Nanobody substitutions against a SHOCT-like domain

The surface this nanobody covers is mostly helical, with an adjoining loop, and mixes nonpolar side chains with polar and charged ones. It belongs to a SHOCT-like domain-containing protein from Veillonellaceae, possibly shown here as a single domain.

Target: MNEQLSNHTLEANKLQAEARSISQEQLQHEVDYVRAQHILQSLFHKGLLSADEFSKITAVNRKTFSPVLAAILPSIP

Starting nanobody: QVQLVESGGGSVQAGGSLRLSCAASGRTSSILAMAWFRQAPGKERENVAVINVEFGSTYYAESVKGRFTISRDNAKNTVYLQMNSLKPEDTAVYYCAALPYSGGRPNDPNAYDYWGQGTQVTVSS

Predicted starting complex, target first:
Amino acid sequence: MNEQLSNHTLEANKLQAEARSISQEQLQHEVDYVRAQHILQSLFHKGLLSADEFSKITAVNRKTFSPVLAAILPSIP
Amino acid sequence: QVQLVESGGGSVQAGGSLRLSCAASGRTSSILAMAWFRQAPGKERENVAVINVEFGSTYYAESVKGRFTISRDNAKNTVYLQMNSLKPEDTAVYYCAALPYSGGRPNDPNAYDYWGQGTQVTVSS
């Protein structure tokens, strides 16, 4: 019983990993997007950007680096 | 300031499975990705898998795609590499590594600032 459940869990994990797997180029784009947003959040928290400016630059970052994945990810100032 | 400790290595027959663990401690909030690399004797260290800590997206080297799975447990700051259908060619020292926000390309070992001590995986025929 437990061995069957363990094998089923391994197959489910494999399917989940394959569904979220990305190319090397997409990985680089996601990493660059994360770095860009990290800088942007730092500027916002220092009071160097308005909420409107944050939103506009976030939209540019999403289009520039990872438009498919970035379109479904939260943007939180 | 980040420490990485691998475990789970060992010897297994071809076709078998092993699960590697990498526990991260210290200033883990500075890490944007974690990865597994491996190095066989006489060969250069090569990327096996990468996980983006923020998004959970994963990348696999072609030689392991479909057989290996990288995953992360956020509550434990631990990354895993589930290795199934192991082949003798998978024999190597496996290293866990962490990519800082200031680092370079996620598949380049030179971009990684933090490394574990390595754990040996041996797959016999």

All structures and binding effects are computed estimates that only experiments could confirm. Numbering is sequential along each chain, rather than by an antibody scheme. Each candidate is made from, and compared with, the template: the best design so far.

1. What does Y59D do in the binder's CDR2? Prediction: It strongly impairs binding. Tyr59 lies against target Ser23, Gln24 and Leu27, whereas the candidate cannot be placed reliably. A short, charged aspartate is probably a poor substitute for a broad ring beside leucine. The starting design remains the template.

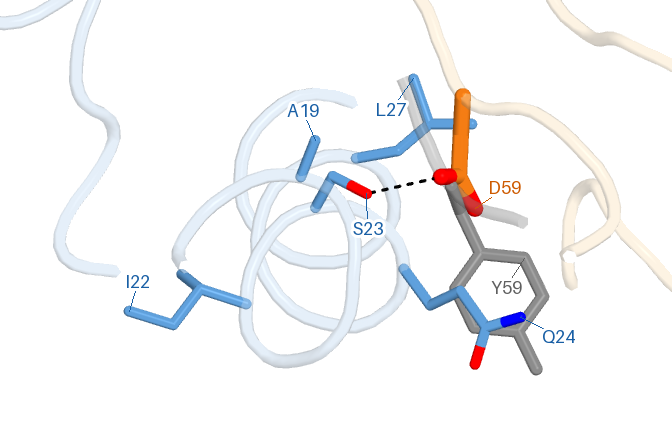
Y59D near target Ser23, Gln24 and Leu27, with the old side chain gray, the new one orange and target residues blue. Each close-up shows one of several predicted models, with close polar atoms joined by dashes; the text goes by what most predictions agree on, which may be fewer bonds.

2. How does L32I+T58S+Y59F, spanning CDR1 and CDR2, fare? Prediction: The combination is computed to be favorable and becomes the template. Binder Ile32 keeps leucine's contacts with target Val31 and Arg35 and adds Val34. Ser58 retains the backbone hydrogen bond to target Ile22 and gains one to Arg20. Phe59 covers the same residues as tyrosine, suggesting the hydroxyl is dispensable. Binder Pro100 loses its backbone bond to target Arg35. No single substitution can be credited.

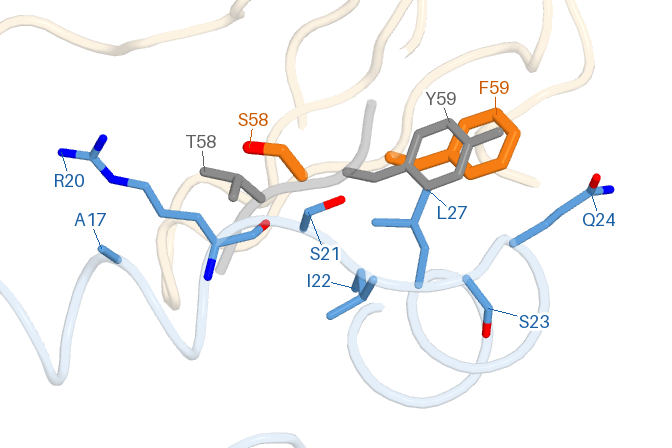
Y59F and T58S with target Arg20, Ile22, Ser23, Gln24 and Leu27.

3. What follows from I32D+S57L, in CDR1 and CDR2? Prediction: Binding is severely impaired, and no dependable complex emerges. Aspartate brings charge where Ile32 meets target Val31, Val34 and Arg35, while leucine cannot reproduce Ser57's hydrogen bond to target Glu30. Either could be responsible, and neither is kept.

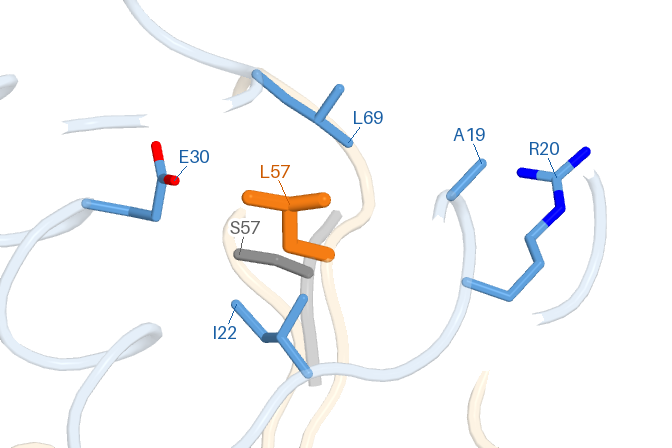
S57L with target Arg20, Ile22, Glu30 and Leu69.

4. What is the effect of Y101N+G103E in CDR3? Prediction: The pair is computed to be unfavorable and is dropped. Asn101 hydrogen-bonds to target His38 but gives up tyrosine's contacts with Val34 and Arg35. Glu103 only grazes Arg35, despite their opposite charges, and loses glycine's backbone bond to it. A new backbone bond from binder Ser102 to that arginine apparently does not compensate.

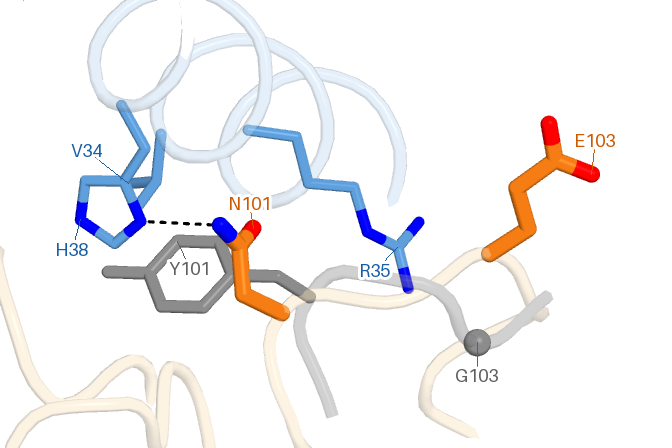
Y101N and G103E with target Val34, Arg35 and His38.

5. How does the template respond to F55G in CDR2? Prediction: The substitution greatly impairs binding, so Phe55 stays. Its ring rests against target Glu30, Tyr33, Val34 and Pro67, whereas glycine merely brushes Leu69. Binder Ser57 also loses its hydrogen bond to target Glu30. In this template, nothing seems to make up for the missing ring.

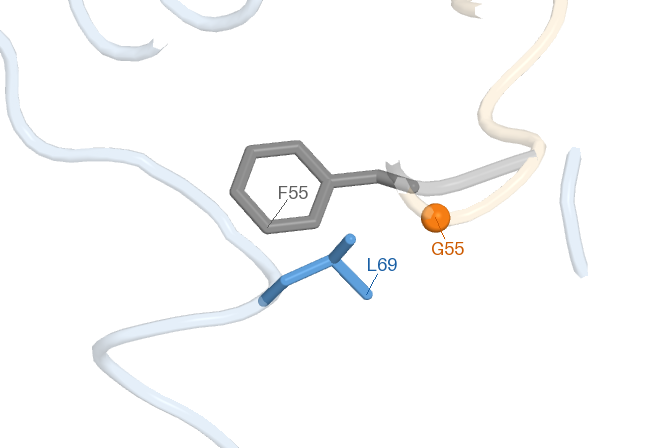
F55G near target Leu69, with the old binder laid onto the new pose.

6. What happens with F55L+G103M+P106H, across CDR2 and CDR3? Prediction: The set is computed to be highly unfavorable and is discarded. With no credible pose, only the old contacts offer clues: Gly103 bonds through its backbone to target Arg35, and Pro106 nestles against Leu27, Gln28 and Val31. Larger residues may crowd these sites, but their effects cannot be separated from the loss of binder Phe55.

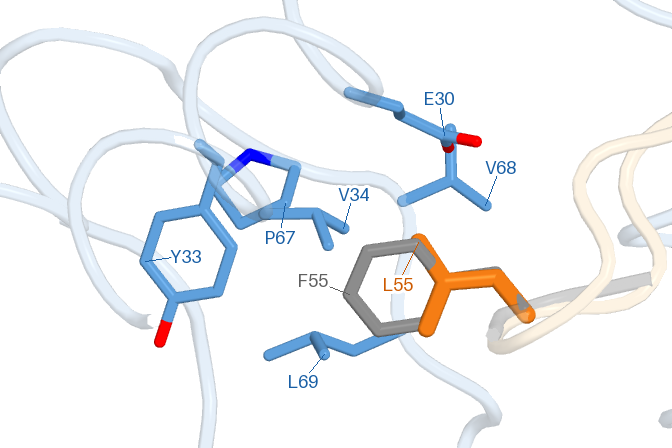
F55L near target Glu30, Tyr33, Val34 and Pro67, with the candidate laid onto the template's pose.

7. What does G104I do in CDR3? Prediction: This substitution alone sharply impairs binding and is rejected. Gly104 makes a backbone hydrogen bond to target Arg35, but the candidate's position is uncertain. Glycine allows backbone angles that branched isoleucine resists, so the loop may need its flexibility or its small size.

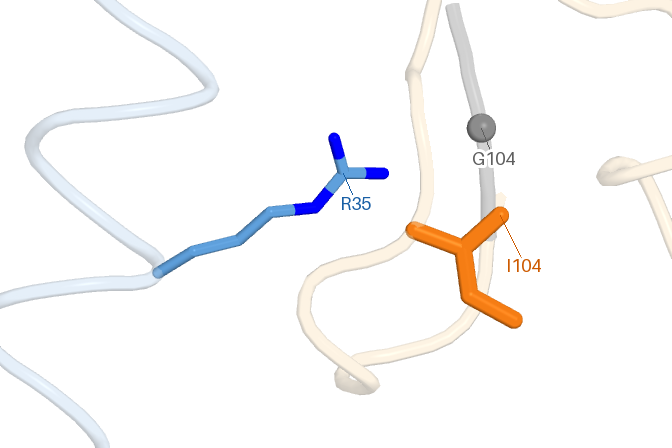
G104I near target Arg35, with the candidate laid onto the template's pose.

8. How does I32R+F55L+Y101W, involving all three CDRs, compare? Prediction: It is heavily unfavorable and leaves the template unchanged. The binder no longer settles reliably on the target. All three original side chains touch target Val34, and Arg32 would also put positive charge near target Arg35. That repulsion is a plausible but untested cause.

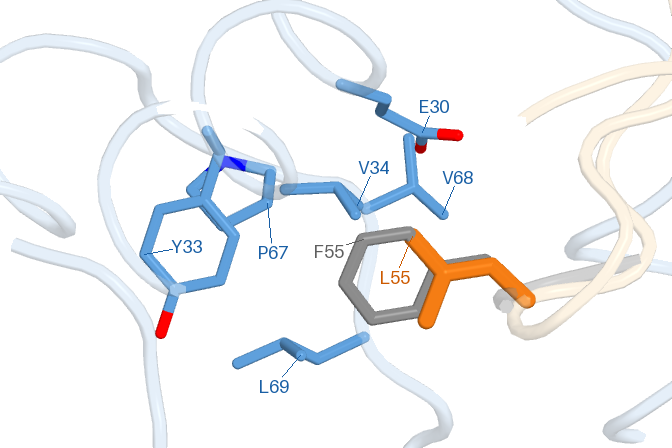
F55L near target Glu30, Tyr33 and Val34, with the candidate laid onto the template's pose.

9. What comes of Y101W+R105A in CDR3? Prediction: The pair impairs binding and is not retained. Trp101 preserves tyrosine's contacts with target Val34, Arg35 and His38, including the backbone bond, while Ala105 hardly reaches target Gln28, against which arginine lay. That lost contact may be the cost, although tryptophan's bulk cannot be excluded.

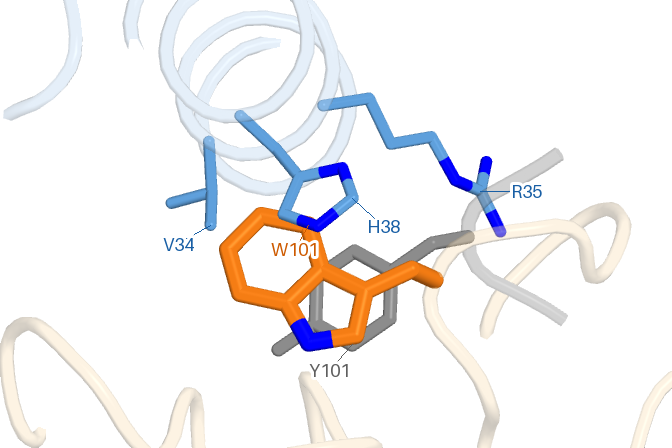
Y101W with target Val34, Arg35 and His38.

10. What is the outcome of S57D in CDR2? Prediction: It is computed to be unfavorable, and serine stays. Ser57 touches target Ile22 and hydrogen-bonds to Glu30. Aspartate touches both, plus Leu69, but places negative charge beside the glutamate. Binder Phe55 also loses contact with target Glu30 and Tyr33, so repulsion may be disturbing the loop.

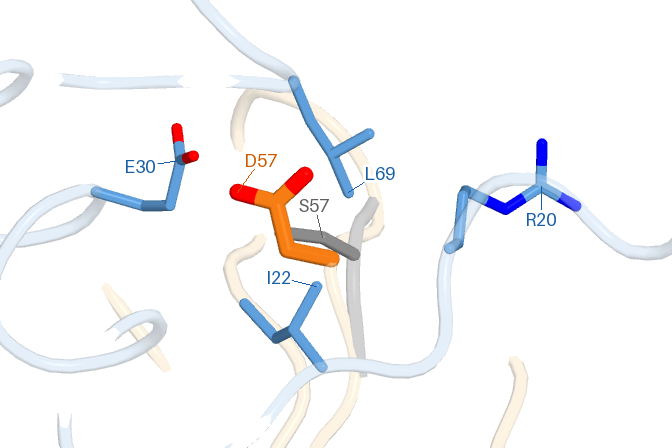
S57D with target Ile22, Glu30 and Leu69, with the old binder laid onto the new pose.

11. How does N52V in CDR2 fare? Prediction: It improves binding and enters the template. Asn52 only skims target Glu30, Val31 and Val34, and valine is similarly light on Leu27, Glu30 and Val34. Elsewhere, binder Leu99 gains contact with target Val31, while binder Glu54 leaves Val34. The benefit may be indirect, with a compact, branched residue helping the loops settle.

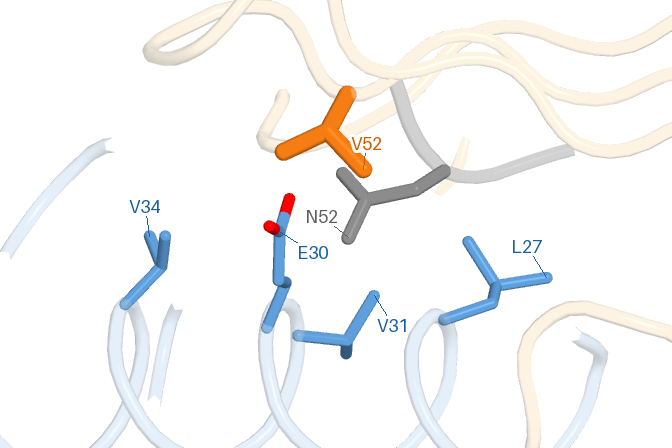
N52V with target Leu27, Glu30, Val31 and Val34.

12. What results from S57D+L99V+S102K, in CDR2 and CDR3? Prediction: The combination is strongly unfavorable and is set aside. Asp57 again sits near target Glu30, the shorter Val99 loses target Val31, and Lys102, like serine, scarcely meets target Arg35. Binder Tyr101 gains a hydrogen bond to target His38 but loses Val34, and binder Phe55 loses Glu30. Reduced nonpolar contact probably compounds the charge repulsion.

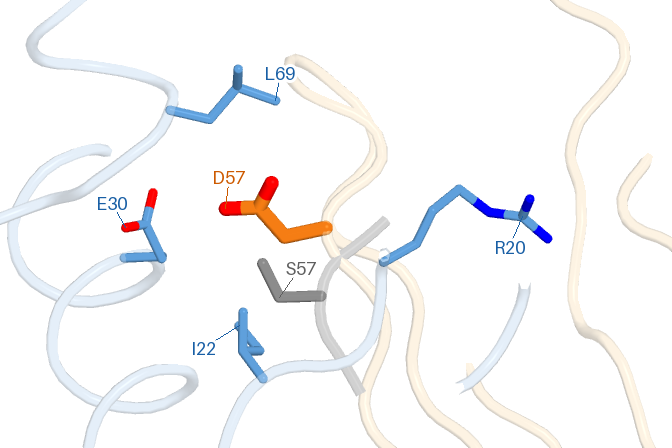
S57D with target Arg20, Ile22, Glu30 and Leu69.

13. What does S58P+P106R+N107S do across CDR2 and CDR3? Prediction: Binding is drastically impaired, so the template stands. No trustworthy pose is found. Proline lacks a backbone NH, which could disrupt Ser58's pairing with target Arg20 and Ile22. Arginine brings bulk and charge to Pro106's site by target Leu27 and Val31, and serine may not reach Asn107's hydrogen-bond partner, target Gln24. Any of these could contribute.

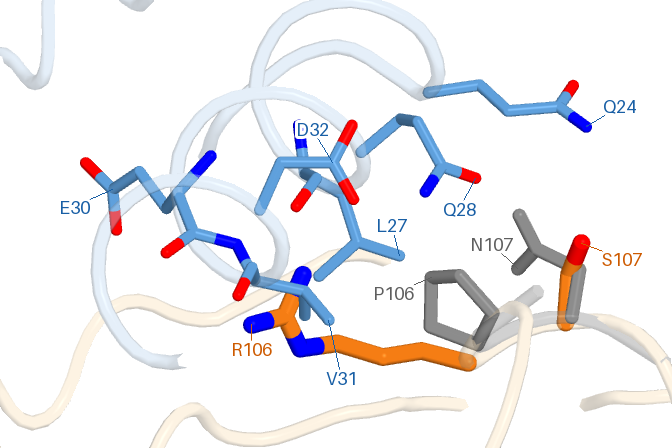
P106R and N107S near target Gln24, Leu27, Gln28 and Val31, with the candidate laid onto the template's pose.

14. How does G103H in CDR3 compare? Prediction: It is computed to be unfavorable, and glycine is kept. His103 preserves the backbone bond to target Arg35, and binder Pro100 regains its own. However, binder Leu99 loses target Val31, and binder Asn107 loses its hydrogen bond to target Gln24. Adding a side chain here may shift the rest of CDR3.

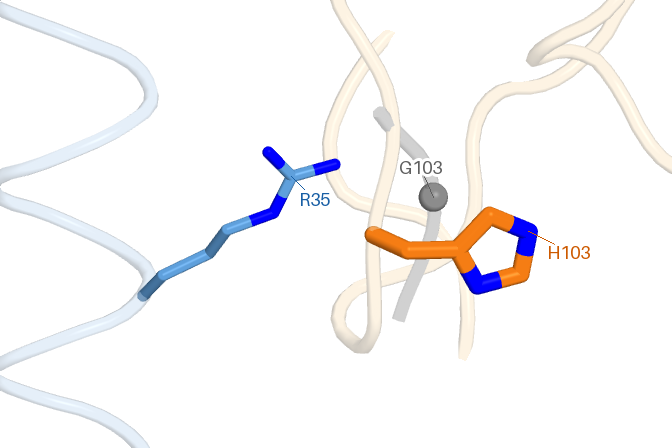
G103H beside target Arg35.

15. What is the effect of F55G+A111G, in CDR2 and CDR3? Prediction: The pair improves binding and is carried forward. Gly55 gives up the ring's contacts with target Glu30, Tyr33, Val34, Leu69 and Ala70, just grazing Leu69, and neither alanine nor glycine at 111 steadily touches the target. Binder Pro100 regains its bond to target Arg35, but binder Ile32 loses Val31, and binder Ser57 and Asn107 lose their hydrogen bonds. These contacts do not explain the gain. The reversal from candidate 5 could reflect Gly111, Val52 or both.

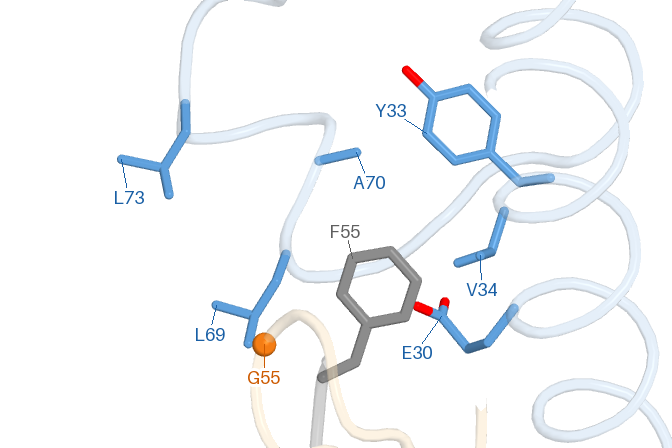
F55G with target Glu30, Tyr33, Val34, Leu69 and Ala70.

16. What happens with I32L+P106R, in CDR1 and CDR3? Prediction: It is computed to be very unfavorable and is not adopted. The template has Ile32 against target Val34 and Arg35, and Pro106 against Leu27, Gln28 and Val31, but the candidate has no convincing placement. Because the starting design accommodates Leu32, Arg106 is the likelier cause, though it is never tested alone.

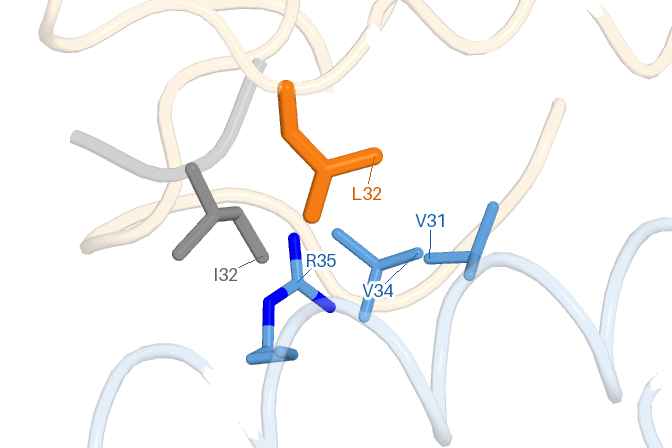
I32L with target Val31, Val34 and Arg35.

17. How does V52T+S58Y in CDR2 fare? Prediction: Binding is essentially unchanged, and the template stays. Thr52, shaped much like valine, makes the same faint contact with target Leu27 and Glu30. Tyr58 keeps the backbone bond to target Ile22 and leans on Arg20. Both positions seem to allow some variation, unless opposing effects cancel.

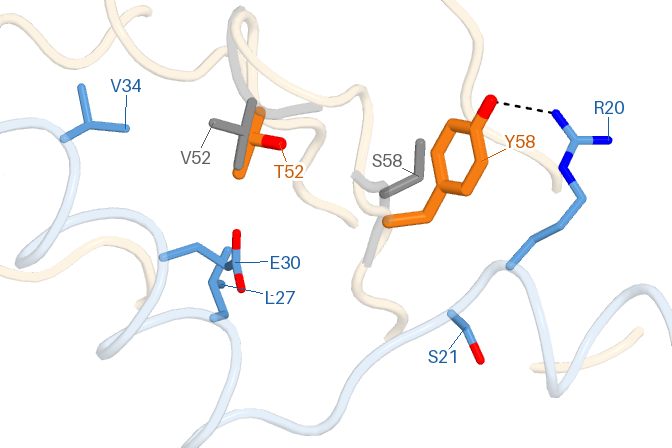
S58Y and V52T with target Arg20, Ser21, Leu27 and Glu30.

18. What does V52Y do in CDR2? Prediction: It greatly impairs binding, so valine remains. Tyrosine trades light contact with target Leu27 and Glu30 for firmer contact with Val34 and Ala70, and binder Ile32 regains target Val31. The added contacts do not account for the outcome; the large ring may strain a site better suited to compact residues.

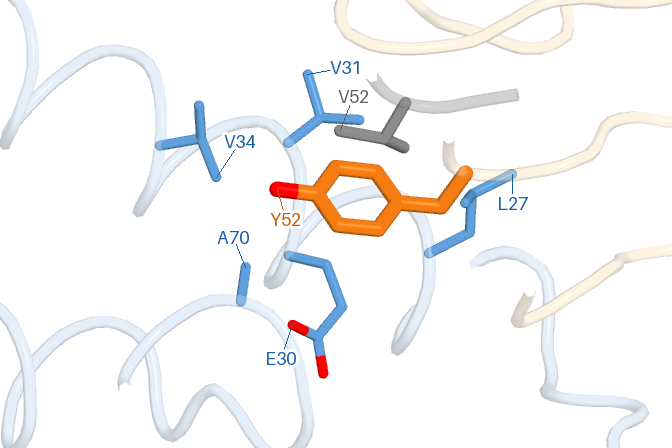
V52Y with target Leu27, Glu30, Val31, Val34 and Ala70.

The best design overall is candidate 15, carrying L32I+N52V+F55G+T58S+Y59F+A111G. It is predicted to bind far better than the starting nanobody, with moderate confidence in the modelled interface.

Final nanobody: QVQLVESGGGSVQAGGSLRLSCAASGRTSSIIAMAWFRQAPGKERENVAVIVVEGGSSFYAESVKGRFTISRDNAKNTVYLQMNSLKPEDTAVYYCAALPYSGGRPNDPNGYDYWGQGTQVTVSS

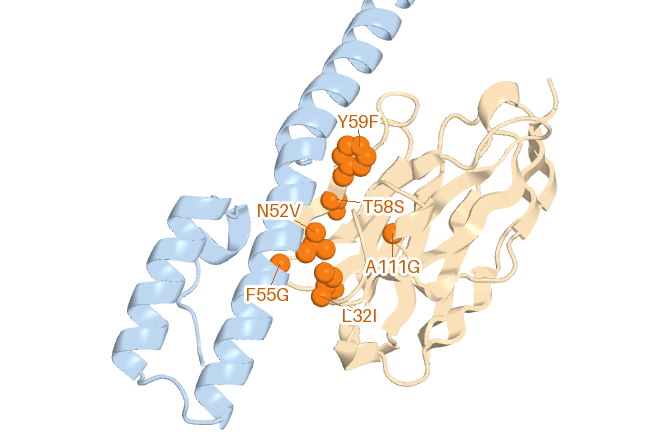
The whole final complex, with the target pale blue, the binder pale orange and side chains that differ from the start as orange spheres.

Against this target, the predictions favor nonpolar cover along the helical face. Binder Val50, Phe59 and Pro106 gather around target Leu27, Leu99 and Pro106 meet Val31, and Ile32 and Tyr101 cover Val34 and Arg35, with the tyrosine extending to His38. An aromatic ring suits binder position 59, and a compact, branched side chain suits 52.

Backbone hydrogen bonds hold either end of the modelled site. Binder Ser58 pairs with target Ile22, while Pro100, Tyr101, Gly103 and Gly104 engage target Arg35. Glycine is preferred at 103 and 104, and small, neutral serine at 57. Glycine at 55 is favored only in the design that also has Val52 and Gly111.

The predictions argue against aspartate at binder 57 or 59, and against bulky side chains at 52, 103 or 104. Charged residues at 32 and replacements for Pro106 also look risky, although that evidence comes only from combined substitutions.